# Side-chain replacements in a minibinder against an actinomycete polyketide cyclase family protein

The binder covered a largely hydrophobic surface of strands and flanking helices, bordered by charged residues, on a polyketide cyclase/dehydrase and lipid transport protein from Actinomycetes.

Target sequence: MSTISESVNVTVPIRAAYDQWTRFETFPQFMKDVEEIRRLADGTLRWTVRIAGVTREFTARITELLPDGRVAWTSLDGPTHAGVVTFRRLDETTTRVTVQLEIDPAGFAGRTGDGPGPLGRRVKGDLQRFKRFIESRYAAGRG

Starting binder, 70 residues: GFFFLLFYFMFMAMPKDEFKEFLEEIKEKLSKKGGNLSEDEREFLEEAEEFLEFLNAIEKAADDDDDDDQ

The two are predicted to dock like this:
């Protein structure tokens, strides 16, 4: 088992970064293949994903919500894998966001130089898209 | 887009067979479009294939580790 860990610095206060990651209903604004996320009565999240006209729904459970610190989730069926997002205040207007994913490197072509190479680059690309989204949204909101 | 993180979230949230069927269904639909794939569609096919290999390797490793040691 390996852990992929990638970080991005975003020019928004830590509360803004944390709130964006925990307001799941807004994810379609920066994950275009996510059509909708609804919070269900039992507190779980119902995701609707649409790619190339193919639609699928699934339900996710959040396992940790530590304000301004950490968001974690895992599968309902209990694989050992987990996803964690953590937040560190760098200063009053800058936050480091770190995503940690557990991935078995045997299942990816990461054997060719392994560390955070291709897998880490893909995660980093998603984080850069998140950075552009939240910095633009926060700047617009402050006027 | 956000295909890798999205695929990981789906992998964590749904049965592996159901997620595999979803990926295969999308691959079939895109194959019928022939050479008119957008950059996003081409990226999807590439990432979906890597993720399917990942899922298959996990299943293979689990089968190999399921030894009766009694």
């Amino acid at each position: 088992m390996s852990t992929i860990s990638e970080s991005v610095n975003v020019t928004v206060p830590i509360r803004a970064a944390y709130d964006q990651w925990t307001r799941f209903e807004t994810f379609p604004q920066f994950m275009k293949d996510v059509e909708e996320i609804r919070r269900l009565a039992d507190g779980t999240l119902r995701w609707t994903v649409r790619i190339a006209g193919v639609t699928r729904e699934f339900t996710a459970r959040i396992t940790e919500l530590l304000p301004d610190g950490r968001v974690a989730w895992t599968s309902l069926d209990g694989p050992t894998h987990a996803g964690v997002v953590t937040f560190r205040r760098l200063d009053e207007t800058t936050t480091r966001v770190t995503v940690q994913l557990e991935i078995d490197p045997a299942g990816f072509a990461g054997r060719t130089g392994d560390g955070p190479g291709p897998l880490g680059r893909r995660v980093k690309g998603d984080l850069q898209r998140f950075k552009r989204f939240i910095e633009s949204r926060y700047a617009a909101g402050r006027g | 887009g956000f295909f890798f993180l999205l695929f990981y979230f789906m992998f964590m949230a749904m049965p592996k067979d159901e997620f595999k069927e979803f990926l295969e269904e999308i691959k079939e639909k895109l194959s019928k479009k022939g050479g008119n794939l957008s950059e996003d569609e081409r990226e999807f096919l590439e990432e979906a294939e890597e993720f399917l290999e990942f899922l298959n390797a996990i299943e293979k490793a689990a089968d190999d580790d399921d030894d009766d040691d009694q």

All structures and binding outcomes here were computed, and none was measured. The binder's first helix lay against the target's strands, its second met the hairpin around target Ile51 and Val54, and its third ran past target Arg122. Each design was made from, and compared with, the best sequence so far, called the parent sequence.

## Ile26Tyr

Ile26Tyr was predicted to impair binding and was discarded. In the binder's second helix, Ile26 had rested against target Ile51 and Val54. The variant could not be placed reliably, so its contacts were unknown, although a large ring may have fitted poorly in a space suited to isoleucine.

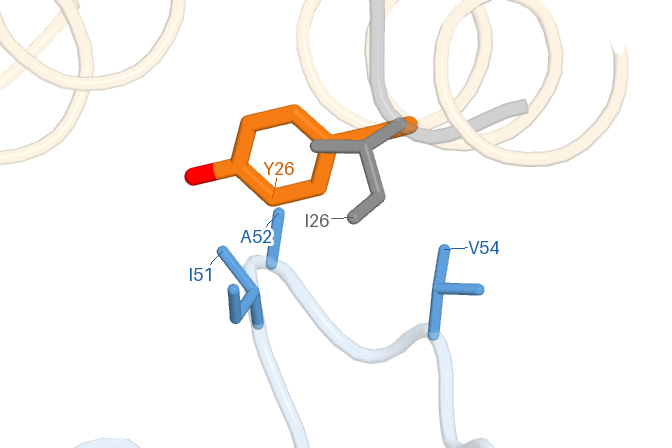
Ile26Tyr overlaid on the parent's pose near target Ile51, Ala52 and Val54, with the old side chain gray, the new one orange and target residues blue. Dashes in these pictures mark polar contacts in a single prediction; some don't hold up in repeat predictions, and the text doesn't count them.

## Glu25Asp

Glu25Asp left predicted binding essentially unchanged. Like glutamate, the shorter aspartate in the second helix touched target Val54 and formed a salt bridge with target Arg56. Either acid apparently reached the flexible arginine, and the parent sequence kept Glu25.

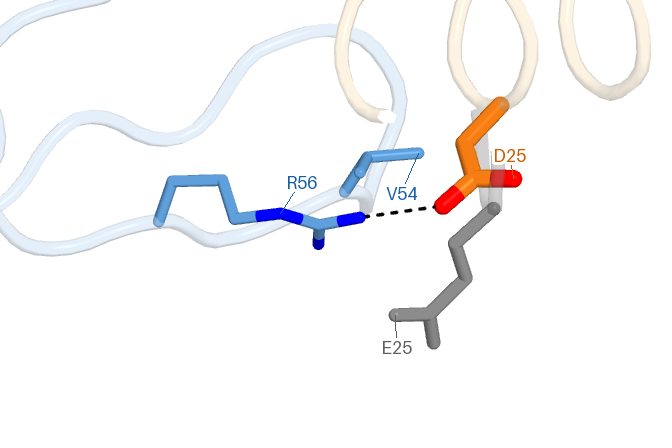
Glu25Asp with target Val54 and Arg56.

## Glu50Leu

The predicted effect of Glu50Leu was positive, and this design became the parent sequence. Glu50, in the third helix, had formed a salt bridge with target Arg122, whereas leucine packed against that residue. Binder Glu47 already paired with the same arginine, so covering its aliphatic stem may have been worth more than a second charge. Elsewhere, binder Phe7 gained contact with target Ile51.

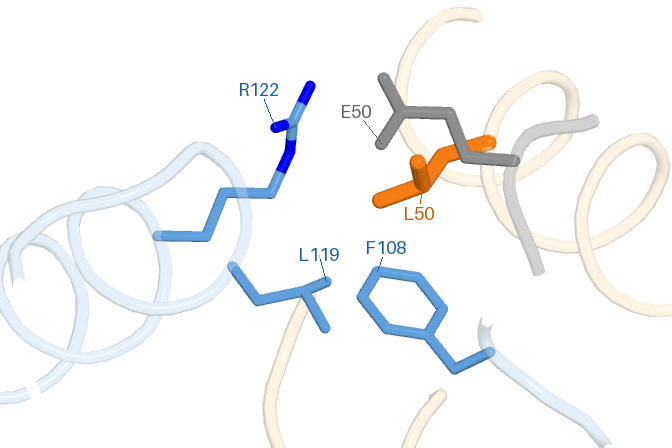
Glu50Leu with target Phe108, Leu119 and Arg122.

## Ala13Pro + Met14Trp + Phe22Met

Ala13Pro + Met14Trp + Phe22Met was predicted to be severely damaging and was dropped. Binder Ala13 and Met14, at the end of the first helix, had contacted target Phe58, while Phe22 had lain against target Ile51, Val54 and Arg56. No dependable binding arrangement emerged. Proline could have distorted the helix, tryptophan could have crowded it, or the lost ring could have mattered, but these effects were not separable.

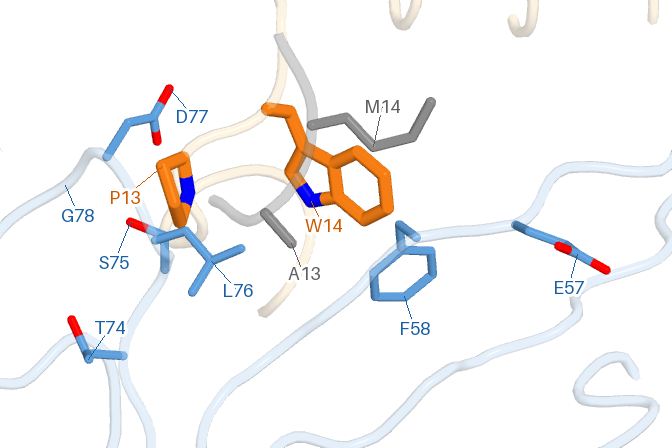
Ala13Pro and Met14Trp overlaid on the parent's pose near target Glu57, Phe58 and Thr74 to Gly78.

## Gly1Ser + Met10Ile

Gly1Ser + Met10Ile was predicted to be tolerated, without a gain, and was not retained. At the binder's amino terminus, serine preserved the backbone hydrogen bond to target Arg129, which required no particular side chain. In the first helix, Ile10 kept methionine's contact with target Phe58 but not with Val49, which binder Phe22 now touched.

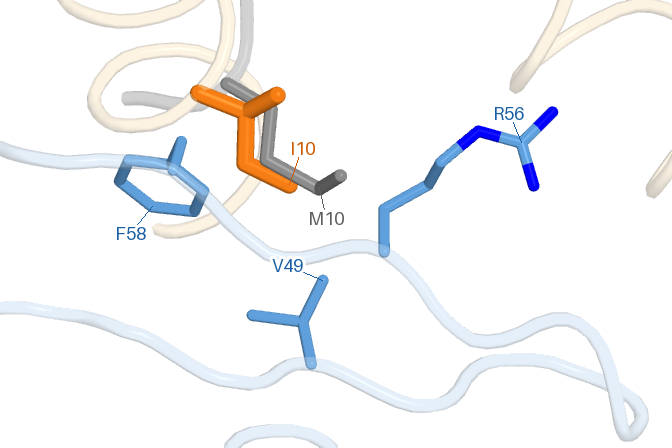
Met10Ile with target Val49, Arg56 and Phe58.

## Phe22Tyr

With Phe22Tyr, the binder was predicted to bind more tightly, and the replacement was carried forward. In the second helix, tyrosine maintained the ring's packing on target Ile51, Val54 and Arg56 and also reached Val49. It added hydrogen bonds to the backbone of target Ile51 and Val54. The hydroxyl probably accounted for the gain by engaging polar groups in the hairpin at no cost to packing.

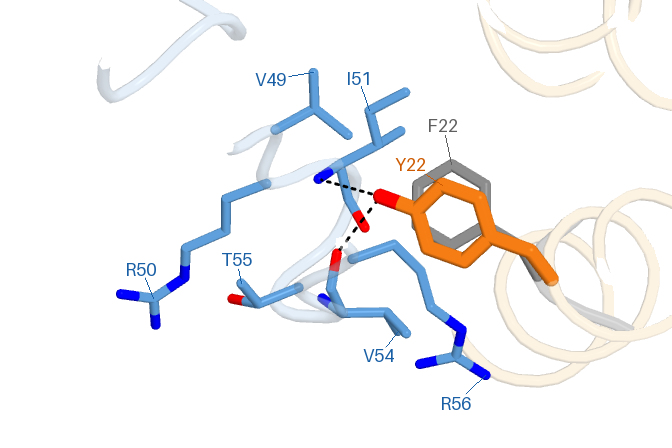
Phe22Tyr with target Val49, Arg50, Ile51, Val54, Thr55 and Arg56.

## Phe2Met + Phe4Met + Glu39Ala

Phe2Met + Phe4Met + Glu39Ala was predicted to be advantageous, and all three entered the parent sequence. Binder Met2 retained phenylalanine's contacts with target Phe30, Met31, Asp126, Arg129 and Phe130. Met4 still met target Leu119, Arg122 and Val123, though no longer Leu101. Binder position 39 had no persistent target contact in either form.

Nearby, binder Phe9 gained contact with target Trp21. Flexible methionines may have let the first helix settle better, but no single replacement could be credited.

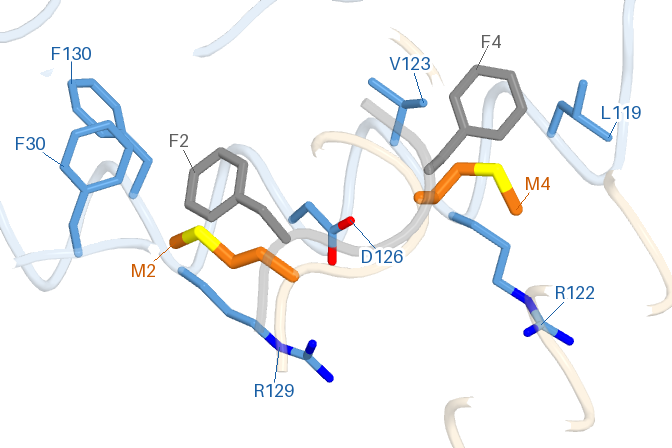
Phe2Met and Phe4Met with target Phe30, Leu119, Arg122, Val123, Asp126, Arg129 and Phe130.

## Phe54Leu

Phe54Leu made the binder far less likely to bind, by the model, and was rejected. From the third helix, Phe54 had reached target Ile4, Ile103 and Leu119. Leucine left all of these and contacted target Gly107 instead. It was also hydrophobic, so the loss suggested that this patch needed the ring's size and reach.

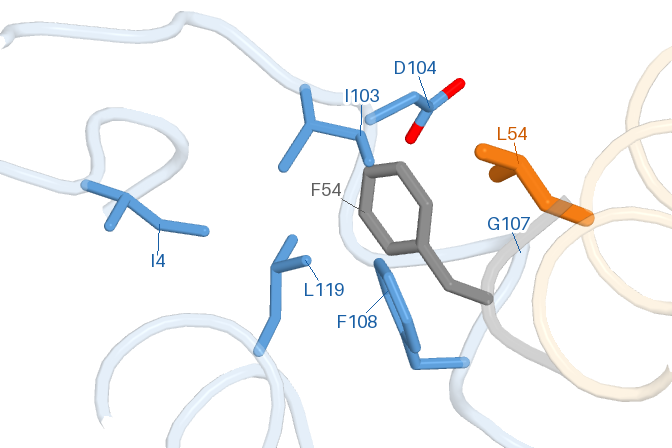
Phe54Leu with target Ile4, Ile103, Asp104, Gly107, Phe108 and Leu119.

## Leu6Ala

Leu6Ala was predicted to weaken binding greatly, so Leu6 stayed. In the first helix, leucine had packed against target Met31 and Val49, whereas alanine only grazed Met31 and its surroundings. Binder Met2 also lost its contacts with target Phe30, Met31 and Asp126. The methyl group probably left a gap that loosened this end of the binder.

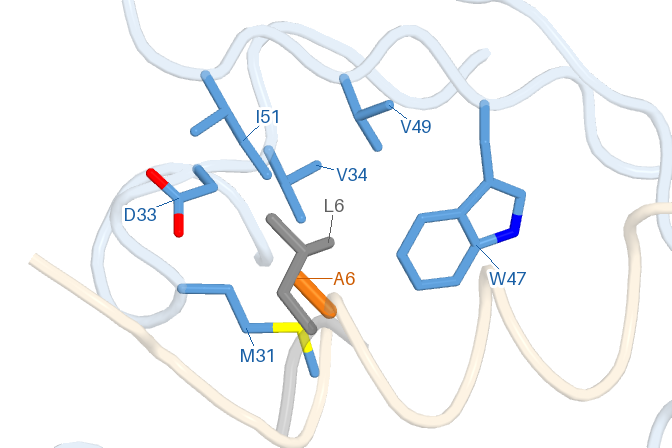
Leu6Ala with target Met31, Asp33, Val34, Trp47, Val49 and Ile51.

## Glu43Pro + Glu47Asp + Phe54Leu

The predicted effect of Glu43Pro + Glu47Asp + Phe54Leu, all in the third helix, was strongly negative, and none was kept. Proline removed a salt bridge with target Arg129, along with a nearby like charge facing target Asp126, and may have bent the helix. Asp47 preserved the salt bridge to target Arg122. Leu54 merely brushed target Gly107 and Phe108. Because Phe54Leu alone had caused a large predicted loss, the other replacements could not be judged.

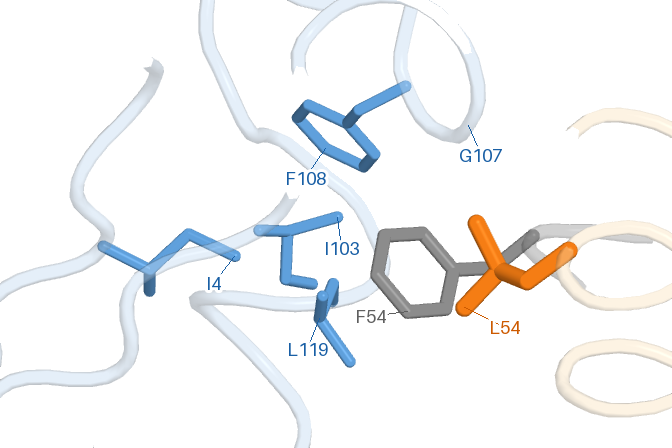
Phe54Leu with target Ile4, Ile103, Gly107, Phe108 and Leu119.

## Phe11Met

The Phe11Met design was predicted to bind more weakly and was set aside. In the first helix, Phe11 had contacted target His81 and Leu101, while methionine made only marginal contact with Ile103. Binder Leu6 also lost target Met31, and binder Phe9 lost target Trp21. The cost may therefore have reflected a shifted helix as much as the missing ring contacts.

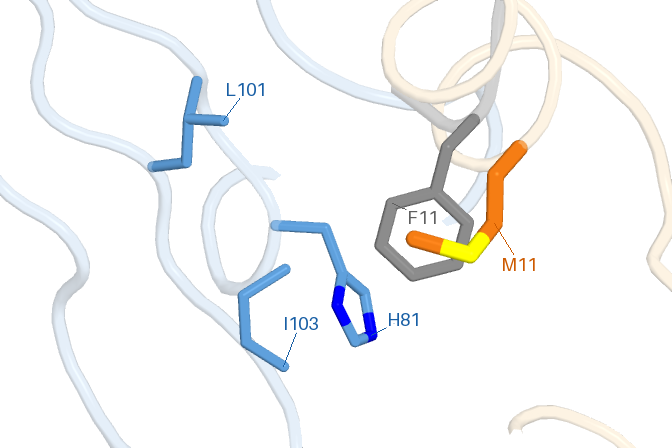
Phe11Met with target His81, Leu101 and Ile103.

## Asp40Ser

Asp40Ser was predicted to be neutral, and the parent sequence was unchanged. Asp40, in the third helix, had formed a salt bridge with target Lys32 while lying close to the like charge of target Asp33. Serine made no lasting contact. Removing an attraction and a repulsion together may have had little net effect.

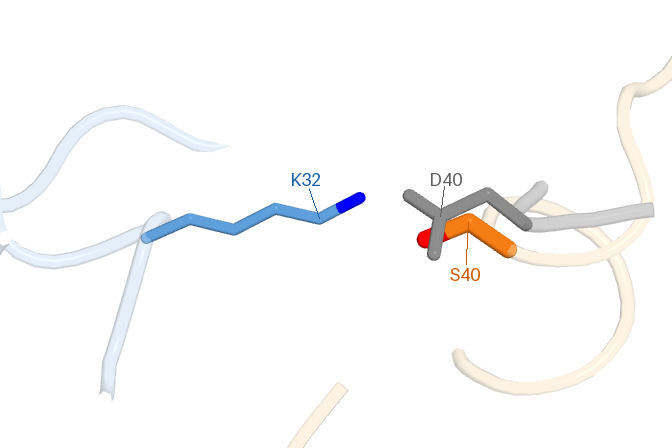
Asp40Ser with target Lys32.

## Leu6Met

Leu6Met was predicted to impair binding severely and was not adopted. Methionine contacted target Asp33, Val34 and Ile51 in place of leucine's partners, Met31 and Val49. With the alanine result, this suggested that the site depended on leucine's branched shape, since an unbranched hydrophobic chain of similar size did not substitute.

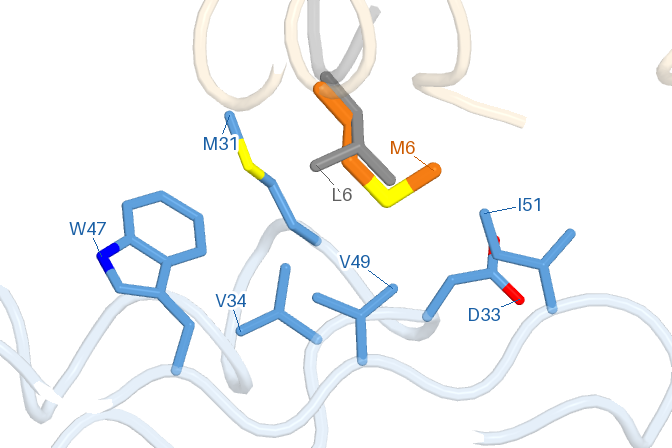
Leu6Met with target Met31, Asp33, Val34, Trp47, Val49 and Ile51.

## Met10Ile + Leu50Glu

Met10Ile + Leu50Glu was less likely to bind, by the model, and was discarded. Binder Ile10 kept methionine's contacts with target Val49 and Phe58. Glu50 regained the salt bridge to target Arg122 but gave up leucine's packing on target Pro118. Although not isolated here, the reversion was the likelier cause, because Glu50Leu alone had been favorable and Met10Ile had appeared in a neutral design.

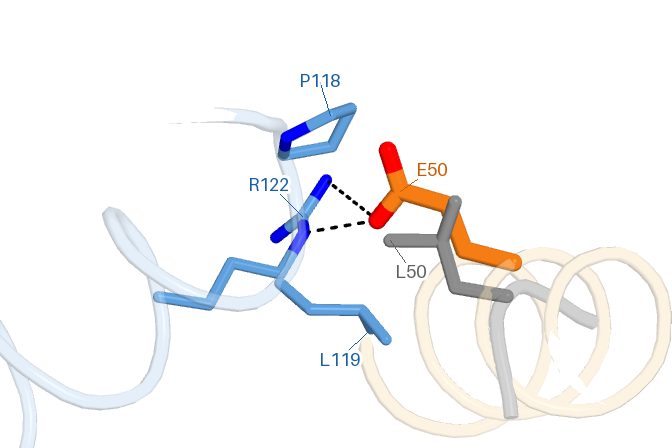
Leu50Glu with target Pro118, Leu119 and Arg122.

## Leu5Phe

Leu5Phe was predicted to be damaging, and the parent sequence kept leucine. In the first helix, Leu5 had contacted target Val99 and Asp126 and made a backbone hydrogen bond to Asp126. Phenylalanine lost these interactions and met target Trp21 and Phe130 instead. Binder Met2 lost target Asp126 and Arg129, and Met4 lost target Leu119, suggesting that the larger ring displaced the start of the helix.

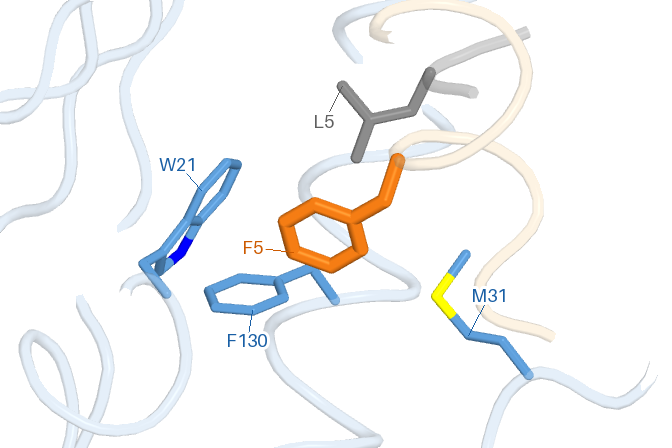
Leu5Phe with target Trp21, Met31 and Phe130, the parent binder overlaid on the new pose.

## Phe3Lys + Phe11His

Phe3Lys + Phe11His was predicted to improve binding, and both first-helix replacements were retained. Phe3 had lain against target Asp33 and Ile51, whereas lysine formed a salt bridge with Asp33, a more natural partner for a cation than for a ring. His11 had no stable target contact, so Phe11's packing on target His81 and Leu101 was dispensable in this context. Binder Leu6 gained target Val34 and Trp47, and binder Tyr8 gained target Ile103. The salt bridge plausibly contributed, but neither replacement was tested alone.

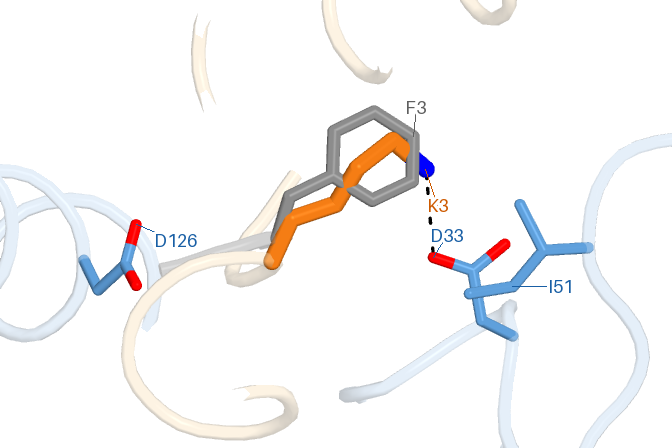
Phe3Lys with target Asp33, Ile51 and Asp126.

## Final design

The best design carried Phe2Met + Phe3Lys + Phe4Met + Phe11His + Phe22Tyr + Glu39Ala + Glu50Leu. It was predicted to bind far better than the starting binder, and its interface was modelled with confidence.

Final sequence: GMKMLLFYFMHMAMPKDEFKEYLEEIKEKLSKKGGNLSADEREFLEEAELFLEFLNAIEKAADDDDDDDQ

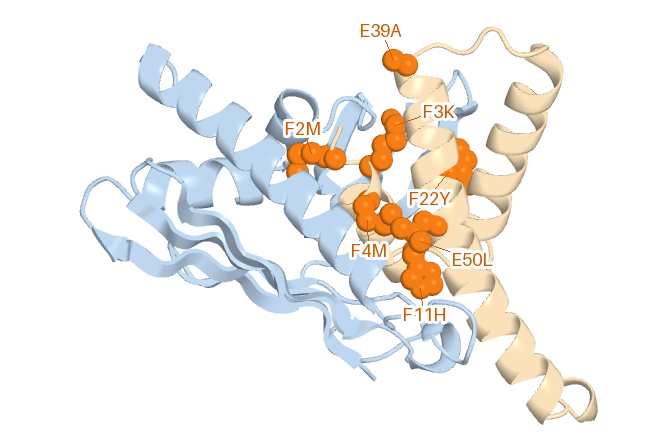
The final complex, with the target pale blue, the binder pale orange and side chains that differ from the start shown as orange spheres.

## What the predictions favored against this target

The predictions favored a closely fitted hydrophobic first helix. Binder Leu5 lay by target Val123 and Asp126, and Leu6 by target Val34, Trp47 and Val49. Binder Tyr8 hydrogen-bonded to the backbone of target Ala82 and Glu102, and Phe9 met target Trp21, Trp47 and Trp73, although neither position was varied. Methionine suited binder positions 2 and 4 as part of a combined change.

In the second helix, the preferred residues were tyrosine at position 22, which both packed on and hydrogen-bonded to the target hairpin, and isoleucine at 26. In the third, they were leucine at 50, against target Pro118 and Leu119, and phenylalanine at 54, against target Ile103, Phe108 and Leu119. At the rim, binder Lys3, Glu25 and Glu47 paired with target Asp33, Arg56 and Arg122, respectively, and binder positions 25 and 40 showed some latitude.

The predictions argued against larger rings at binder positions 5 and 26, alanine or methionine at 6, methionine at 11, leucine at 54, and trading the packing at 50 for another salt bridge. Both designs that introduced a helical proline fared very poorly, though each carried other replacements. Across the core, the predictions favored side chains of matching shape over hydrophobicity alone.